The target was an anti-anti-sigma factor from Amycolatopsis.

Target sequence: MSTPFTTSLGEAPDGGRVLTLTGEIDLTNVEELRTALDLATRDVRPVTVDLTRVEYLDSSGLTSLFAYTDDHELRIVASSLLARVLNVSGLTQVADVTIVD

Starting binder sequence: NKKKRLKEIIRALIASGRNLMKIFKKIKKKFDPEDEQGQQLIEDFYELAEDEMDYIERKLEEAEQ

This is the structural model for those sequences.
Amino acid sequence: MSTPFTTSLGEAPDGGRVLTLTGEIDLTNVEELRTALDLATRDVRPVTVDLTRVEYLDSSGLTSLFAYTDDHELRIVASSLLARVLNVSGLTQVADVTIVD
Amino acid sequence: NKKKRLKEIIRALIASGRNLMKIFKKIKKKFDPEDEQGQQLIEDFYELAEDEMDYIERKLEEAEQ
């Protein structure tokens, strides 16, 4: 059984997209993350990736998120649990990262 | 089947190593290891790598039960 992980794509009040991720992201489910990111970034609207319900994010998830910052405007919202890994991956330098408690 | 599970773990280790090396290359490109920020990022990288290895090991143990 793969690691439990869910995605939900919704709309922000400003007309952008919000991709909400829940659970743990690892090599067993990172392709689901990429599929969700593909769908969320299909147009030019800003995308917020909500990681506040993500309890674990491995190197595969980090590199996947980073790859989508090249051509897309990403905002990332995460709990303090993820702050260090988001920084070490370089995401804080290429995306708008907000840490919430 | 234990042989199938071992192949899955080996593939996970190889993929993990490739991803960790991508992160390490970013650290080397962006930060001077002589300065405090560079040293902190290297320490954070080691912690990430150790945590990921521990996570993979735990998943292996779960699969063997």

Every structure and outcome here came from computer modelling, and none was tested at the bench.

## Candidate 1

We begin in the binder's first helix, with leucine 20 to phenylalanine. The leucine had rested against the target's Ser59.

This edit seemed to diminish predicted affinity, and it was dropped. No reliable bound arrangement emerged, so the contacts could not tell us why.

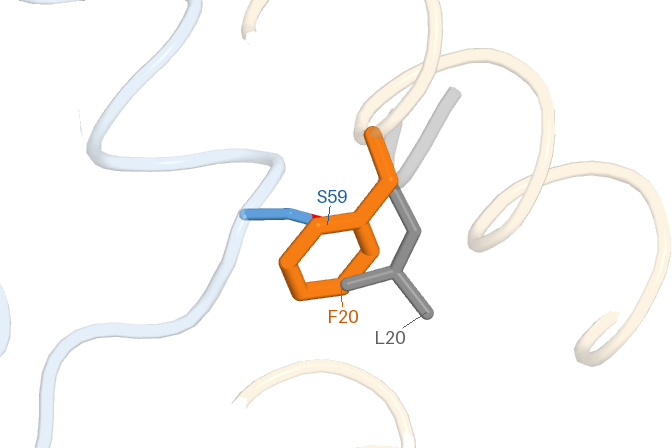
Leucine 20 to phenylalanine beside the target's Ser59, with the old side chain in gray, the new one in orange and the target in blue. Throughout, dashed lines are the polar contacts of just the one model drawn; the text follows the consensus of the predictions, so the two can differ.

## Candidate 2

Next came the second helix: leucine 41 to histidine, aspartate 44 to alanine, leucine 48 to methionine and tyrosine 55 to phenylalanine. On the target, Leu41 had grazed Asn87 and Val88, Asp44 had formed a salt bridge with Arg84, Leu48 had touched Leu62, and Tyr55 had hydrogen-bonded to Glu24 and Asp26.

These edits rendered the binder less potent in the prediction, and none was kept. Its placement was uncertain. Giving up a salt bridge and a bonding hydroxyl may have contributed.

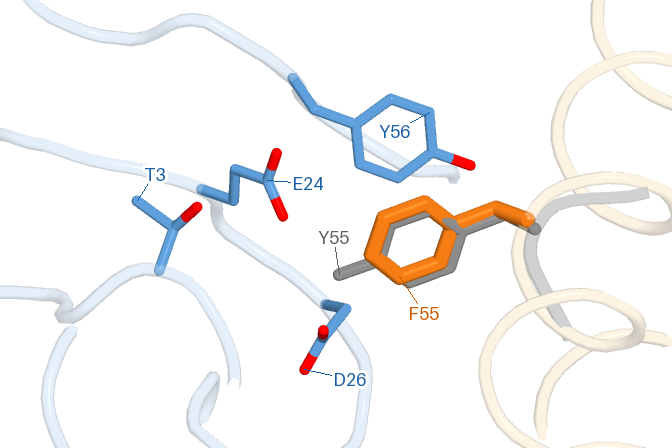
Tyrosine 55 to phenylalanine, near the target's Glu24, Asp26 and Tyr56.

## Candidate 3

This candidate paired arginine 11 to glutamate with leucine 20 to phenylalanine, both in the first helix. Arg11 had no lasting target contact, while Leu20 lay against the target's Ser59.

The prediction placed it above the parent sequence, and both edits were carried forward. Phe20 still met Ser59, and the binder's Asn19 gained a hydrogen bond to that serine. Only Glu11 distinguished this from candidate 1, yet it made no steady contact. The charge reversal apparently helped indirectly, at least alongside Phe20.

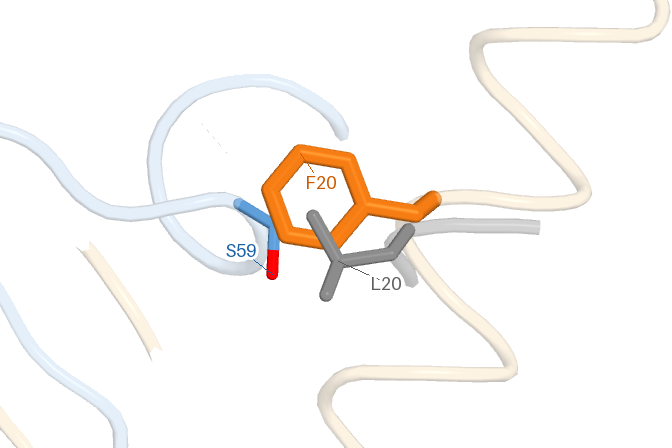
Leucine 20 to phenylalanine, next to the target's Ser59.

## Candidate 4

Here the edits were alanine 12 to methionine, in the first helix, and aspartate 51 to glutamate, in the second. Ala12 had just brushed the target's Leu27, and Asp51 its Tyr56 and Arg84.

The predicted outcome for binding was essentially no change, so the parent sequence stayed. Met12 settled against Leu27, and the longer Glu51 reached Arg84 to form a salt bridge. The binder's Lys59 lost a hydrogen bond to the target's Thr3, so gains and losses may have cancelled.

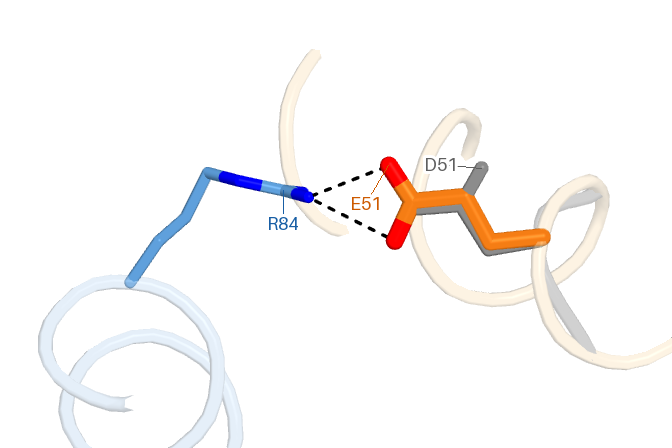
Aspartate 51 to glutamate, with the target's Arg84.

## Candidate 5

Now take alanine 15 to serine, lysine 26 to histidine, glutamate 47 to asparagine and glutamate 52 to phenylalanine. Ala15 had touched the target's Leu27, and Lys26 its Phe66. Glu47 had paired with the target's Arg84, and Glu52 had hydrogen-bonded to its Ser59 despite the nearby negative Asp58.

With these installed, the binder was predicted to be far inferior, and they were discarded. It had no dependable placement. Removing both carboxylates plausibly cost important polar anchors, though no edit was isolated.

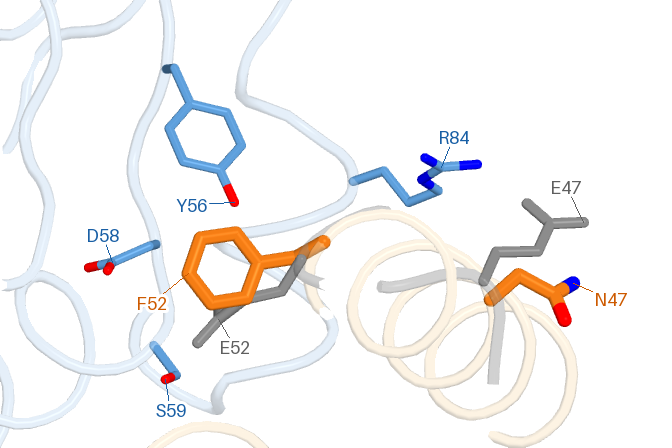
Glutamate 52 to phenylalanine and glutamate 47 to asparagine, overlaid on the earlier pose near the target's Asp58, Ser59 and Arg84.

## Candidate 6

The next set was lysine 26 to phenylalanine, isoleucine 42 to leucine, aspartate 44 to asparagine and aspartate 51 to glutamate. Lys26 had leaned on the target's Phe66, Asp44 on its Arg84 and Val88. Asp51 had scarcely reached the target, and Ile42 had no steady partner there.

Together they seemed to enhance predicted affinity, and all entered the parent sequence. Phe26 covered the target's Phe66, Asp70 and Val94, Asn44 hydrogen-bonded to the Val88 backbone, and Glu51 paired with Arg84. Leu42 stayed out of contact. A ring probably suited that largely hydrophobic patch, but the credit belonged to the group.

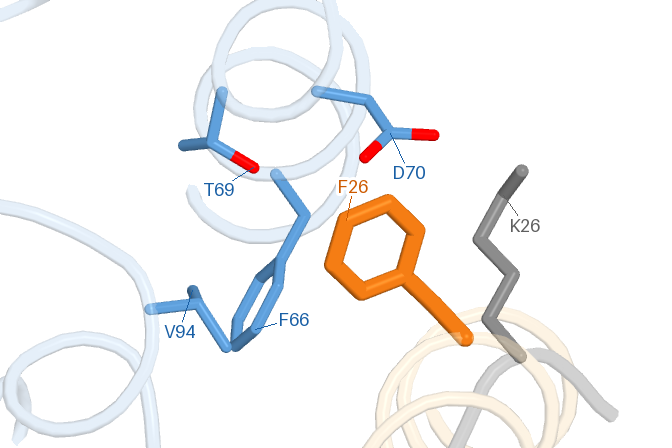
Lysine 26 to phenylalanine, with the old binder overlaid on the new pose, by the target's Phe66, Asp70 and Val94.

## Candidate 7

At the end of the first helix came phenylalanine 31 to leucine. The ring had lain against the target's Gln93.

The edit rendered the modelled binder less potent and was not retained. Leu31 made no steady contact, and neighbouring contacts along the helix shifted. The smaller side chain probably could not span the gap.

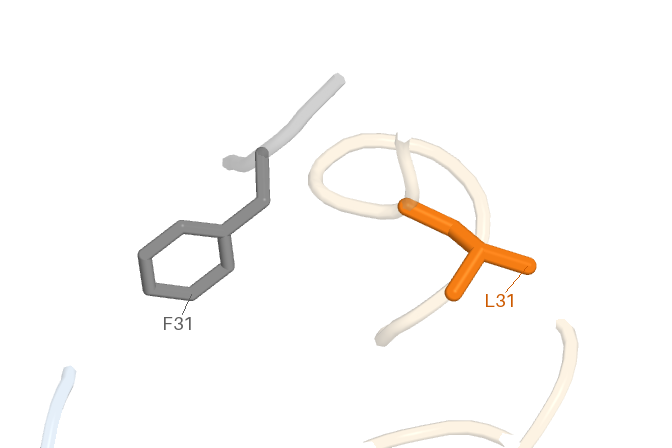
Phenylalanine 31 to leucine, with the old binder overlaid on the new pose and no target residue near enough to draw.

## Candidate 8

Asparagine 19 to phenylalanine was then combined with phenylalanine 31 to leucine. Asn19 had nestled by the target's Ser59 and Ser60, hydrogen-bonding to Ser59 and, through backbone, to Thr63. Phe31 had touched the target's Gln93.

The prediction put this candidate far below the parent sequence, which remained in place. No convincing complex formed in the model. The drop exceeded that for Leu31 alone, suggesting that a bulky, nonpolar ring at 19 fitted poorly among the target's hydroxyls.

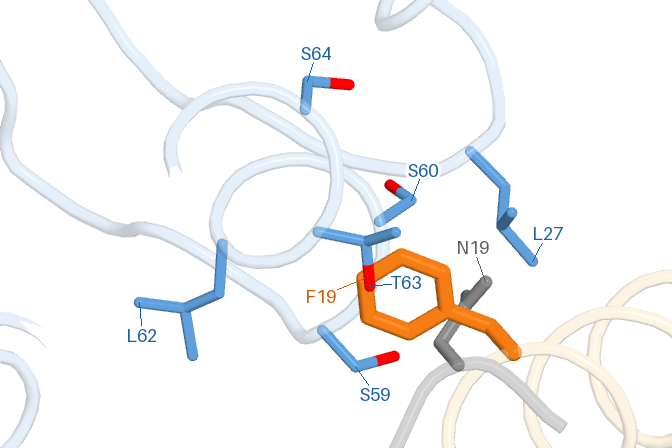
Asparagine 19 to phenylalanine, overlaid on the earlier pose near the target's Ser59, Ser60 and Thr63.

## Candidate 9

Two conservative edits followed, lysine 22 to arginine and glutamine 37 to asparagine. Lys22 had lain along the target's Thr63, and Gln37, in the second helix, had hydrogen-bonded to its Gln93.

The computed outcome for binding was a decline, and neither was kept. Arg22 preserved the Thr63 contact, but Asn37 lost touch with the target. Shortening the amide's reach was the likelier cause, although the edits were not separated.

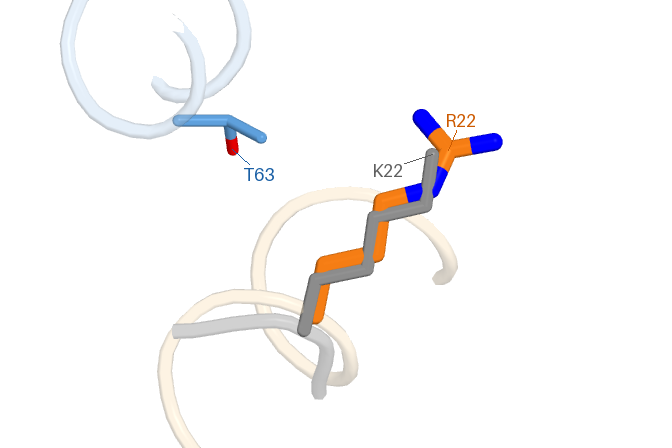
Lysine 22 to arginine, beside the target's Thr63.

## Candidate 10

Then came tyrosine 55 to phenylalanine on its own. This second-helix tyrosine had hydrogen-bonded to the target's Glu24 and Asp26, while resting on its Asp26 and Tyr56.

With this edit installed, the binder was expected to be inferior, so the tyrosine stayed. Phe55 still lay against the target's Glu24 and Tyr56, but the hydrogen bonds were gone. Since only a hydroxyl was removed, these acidic loop residues seemed to reward a donor.

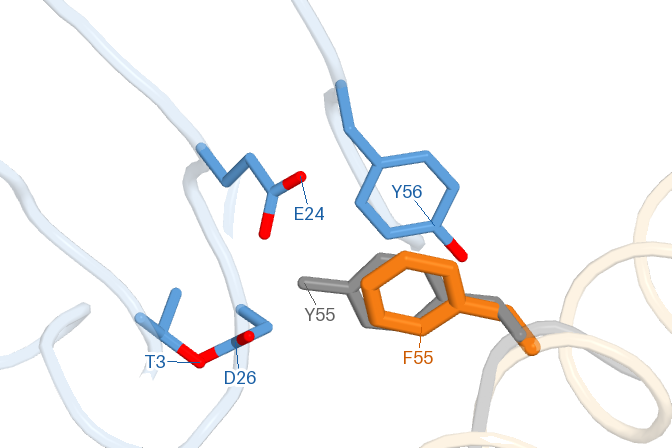
Tyrosine 55 to phenylalanine, among the target's Glu24, Asp26 and Tyr56.

## Candidate 11

One position along was isoleucine 56 to tyrosine. The isoleucine had made no lasting contact with the target.

The edit seemed to enhance predicted affinity greatly, and it joined the parent sequence. The binder's new Tyr56 lay against the target's Asp26 and Leu27, hydrogen-bonding to the Leu27 backbone and to Asp58. Tyrosine probably suited these loops because its long ring could cover them while its hydroxyl found polar partners.

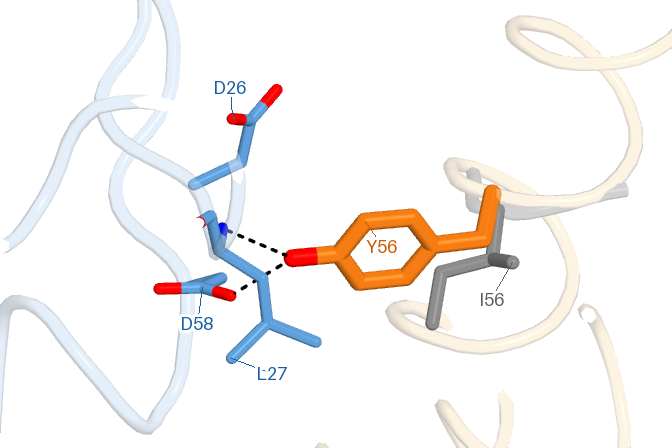
Isoleucine 56 to tyrosine, with the target's Asp26, Leu27 and Asp58.

## Candidate 12

This candidate carried alanine 12 to glutamate, asparagine 19 to glutamine, phenylalanine 45 to tyrosine and tyrosine 56 to tryptophan. On the target, Ala12 had grazed Leu27, Asn19 had bonded to Ser59 and Thr63, and Phe45 had touched Ser89. The binder's Tyr56 had bonded to the target's Leu27 and Asp58.

The edits rendered the binder far less potent in the model, and all were rejected. Its position could not be trusted. Losing the hydroxyl at 56 was one plausible cause, and crowding from larger side chains another.

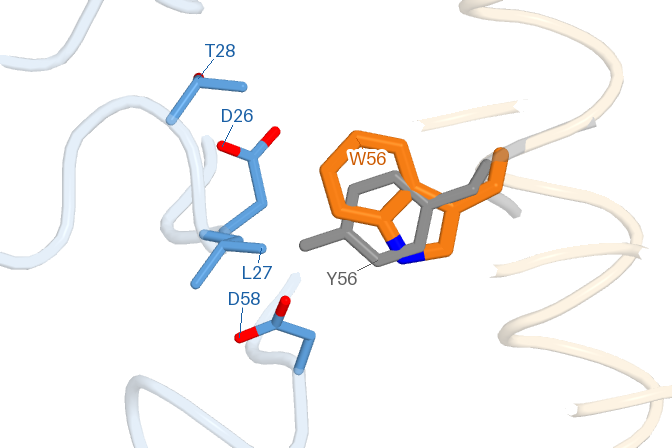
Tyrosine 56 to tryptophan, near the target's Asp26, Leu27 and Asp58.

## Candidate 13

Alanine 12 to methionine returned, now with phenylalanine 45 to leucine. Ala12 had been at the fringe of the target's Leu27, and Phe45, in the second helix, against its Ser89.

The calculation placed the pair well below the parent sequence, and it was set aside. Met12 reached Leu27, but Leu45 only skimmed Ser89, and the binder's Phe26 and Lys30 lost the target's Asp70. The ring at 45 may have helped seat both helices, though Met12 could also have been responsible.

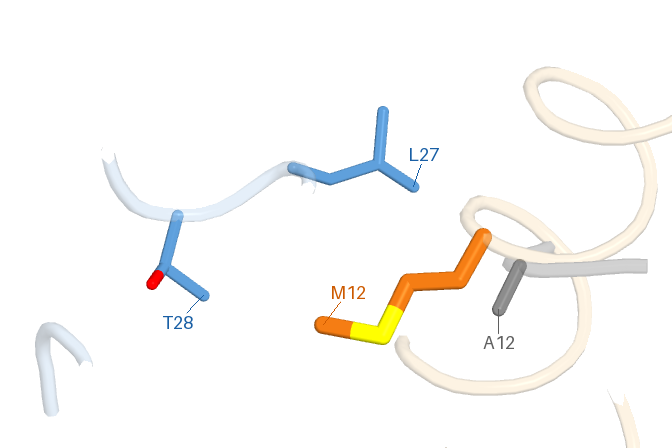
Alanine 12 to methionine, by the target's Leu27 and Thr28.

## Candidate 14

Consider asparagine 19 to serine, asparagine 44 to leucine, leucine 48 to glutamine and glutamate 51 to tyrosine. On the target, Asn19 had bonded to Ser59 and Thr63, Asn44 to the Val88 backbone, and Glu51 to Arg84. Leu48 had sat against the target's Val85, Val88 and Ser89.

The predicted outcome for binding was a steep decline, and nothing was carried forward. The model found no secure fit. A polar side chain now faced valines, while nonpolar or uncharged ones replaced bonding groups, so several mismatches could have contributed.

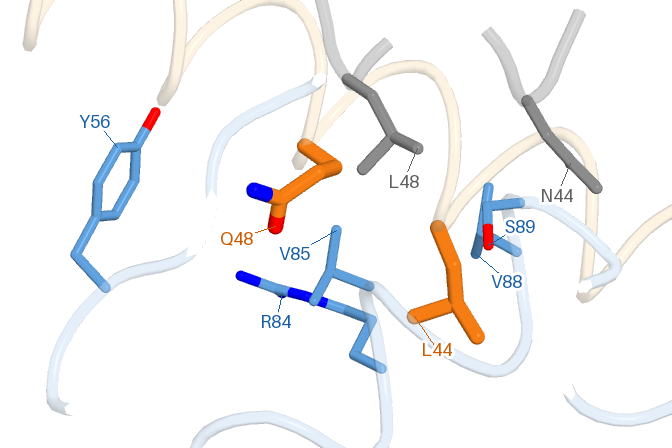
Leucine 48 to glutamine and asparagine 44 to leucine, near the target's Val85, Val88 and Ser89.

## Candidate 15

Here alanine 12 to methionine accompanied methionine 53 to isoleucine. Ala12 had lightly touched the target's Leu27, and Met53, in the second helix, had no steady target contact.

With both installed, the binder was predicted to be much inferior, so the parent sequence stood. Met12 again met Leu27, and Ile53 stayed off the interface. The contacts did not explain the drop. Met12 had appeared in a level result before Tyr56 entered the binder, so competition around Leu27 was possible, but unproven.

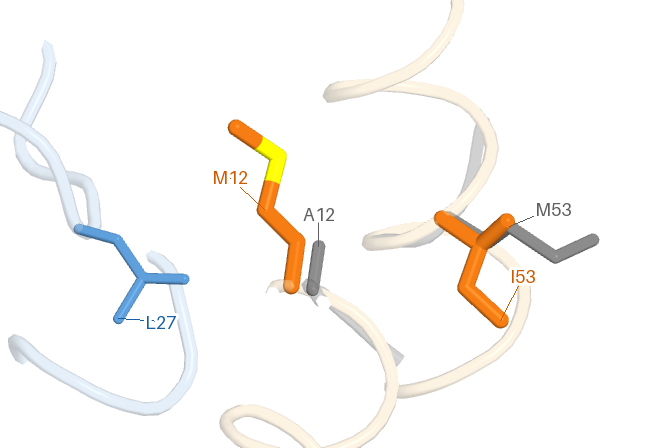
Alanine 12 to methionine and methionine 53 to isoleucine, with the target's Leu27.

## Candidate 16

The edits were phenylalanine 20 to leucine, phenylalanine 26 to tryptophan, leucine 41 to alanine and lysine 59 to tyrosine. On the target, Phe20 had touched Ser59, Phe26 had covered Phe66, Asp70 and Val94, Leu41 had brushed Val88 and Ser89, and Lys59 had formed a salt bridge with Glu24.

The set seemed to diminish predicted affinity sharply and was dropped. Leu20 kept its contact and Ala41 had none. Trp26 shifted toward the target's Gly90 and Gln93, still touching Phe66, while Tyr59 met its Thr28. The lost salt bridge and displaced ring may both have mattered.

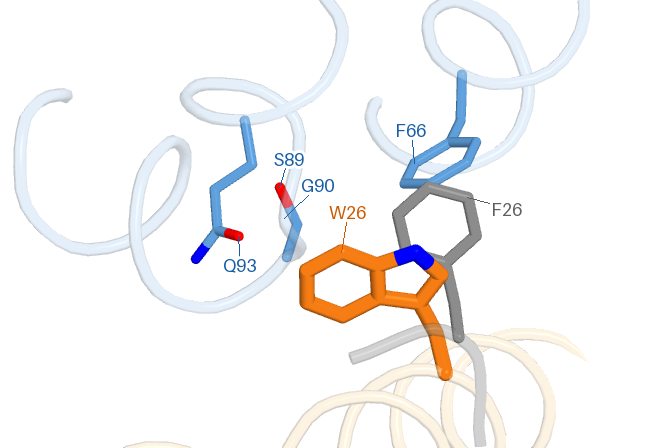
Phenylalanine 26 to tryptophan, with the old binder overlaid on the new pose, near the target's Phe66, Gly90 and Gln93.

## Candidate 17

This candidate combined phenylalanine 26 to methionine, phenylalanine 45 to methionine, glutamate 52 to lysine and tyrosine 56 to leucine. The phenylalanines had rested on the target's Phe66 patch and Ser89, respectively. Glu52 had hydrogen-bonded to the target's Ser59, and the binder's Tyr56 to its Leu27 and Asp58.

These edits rendered the binder far less potent by prediction, and none was adopted. No credible pose emerged. Lysine might have complemented Asp58, but any such benefit was presumably outweighed by the loss of aromatic packing and hydrogen bonds.

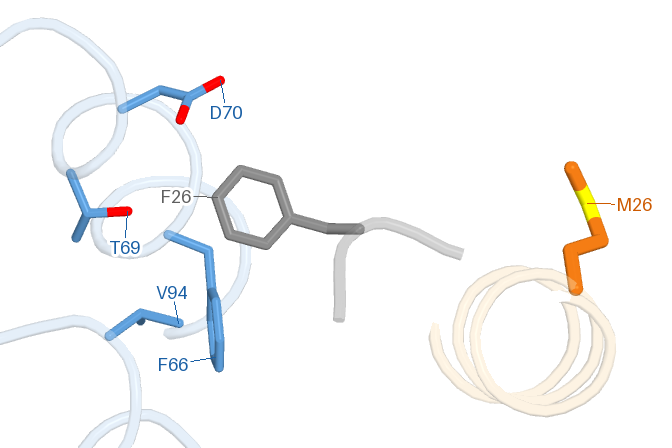
Phenylalanine 26 to methionine, overlaid on the earlier pose by the target's Phe66, Asp70 and Val94.

## The resulting design

The best overall was candidate 11, which included the edits from candidates 3 and 6. It was predicted to bind far better than the starting design, with a confidently modelled interface.

Final binder sequence: NKKKRLKEIIEALIASGRNFMKIFKFIKKKFDPEDEQGQQLLENFYELAEEEMDYYERKLEEAEQ

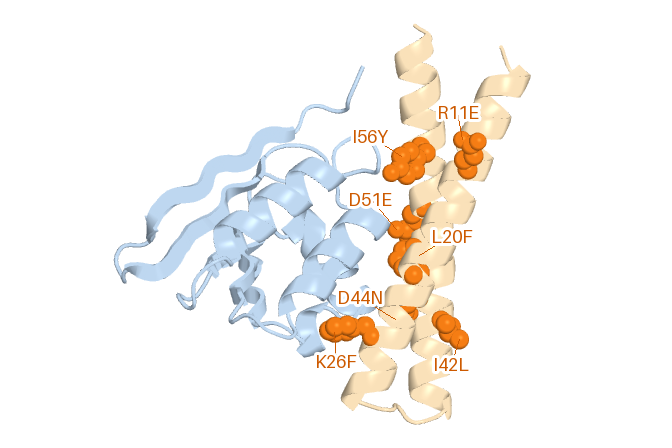
The whole final complex, with the target in pale blue, the binder in pale orange and side chains that differ from the start as orange spheres.

So what did this target want? The predictions most clearly favored tyrosines at binder positions 55 and 56, offering rings and hydroxyls to the target's loops around Glu24, Asp26, Leu27 and Asp58. They also favored phenylalanine at 31, reaching the target's Gln93 and Val94.

Other preferences rested on grouped edits. The favored binder had Phe26 over the target's Phe66, Phe45 on its Ser89, and Leu48 against its Val85 and Val88. Among the polar positions, Asn19 and Glu52 bonded to the target's Ser59, and Asn44 to its Val88 backbone. Glu47 and Glu51 paired with the target's Arg84, and Lys59 with its Glu24. Phe20 was favored only in the company of Glu11.

The predictions argued against removing those tyrosine hydroxyls, shrinking the rings at 31 and 45, putting bulk at 19, or swapping polar and hydrophobic groups across the interface. Extra contact alone was not enough, since no candidate with methionine at 12 improved predicted binding.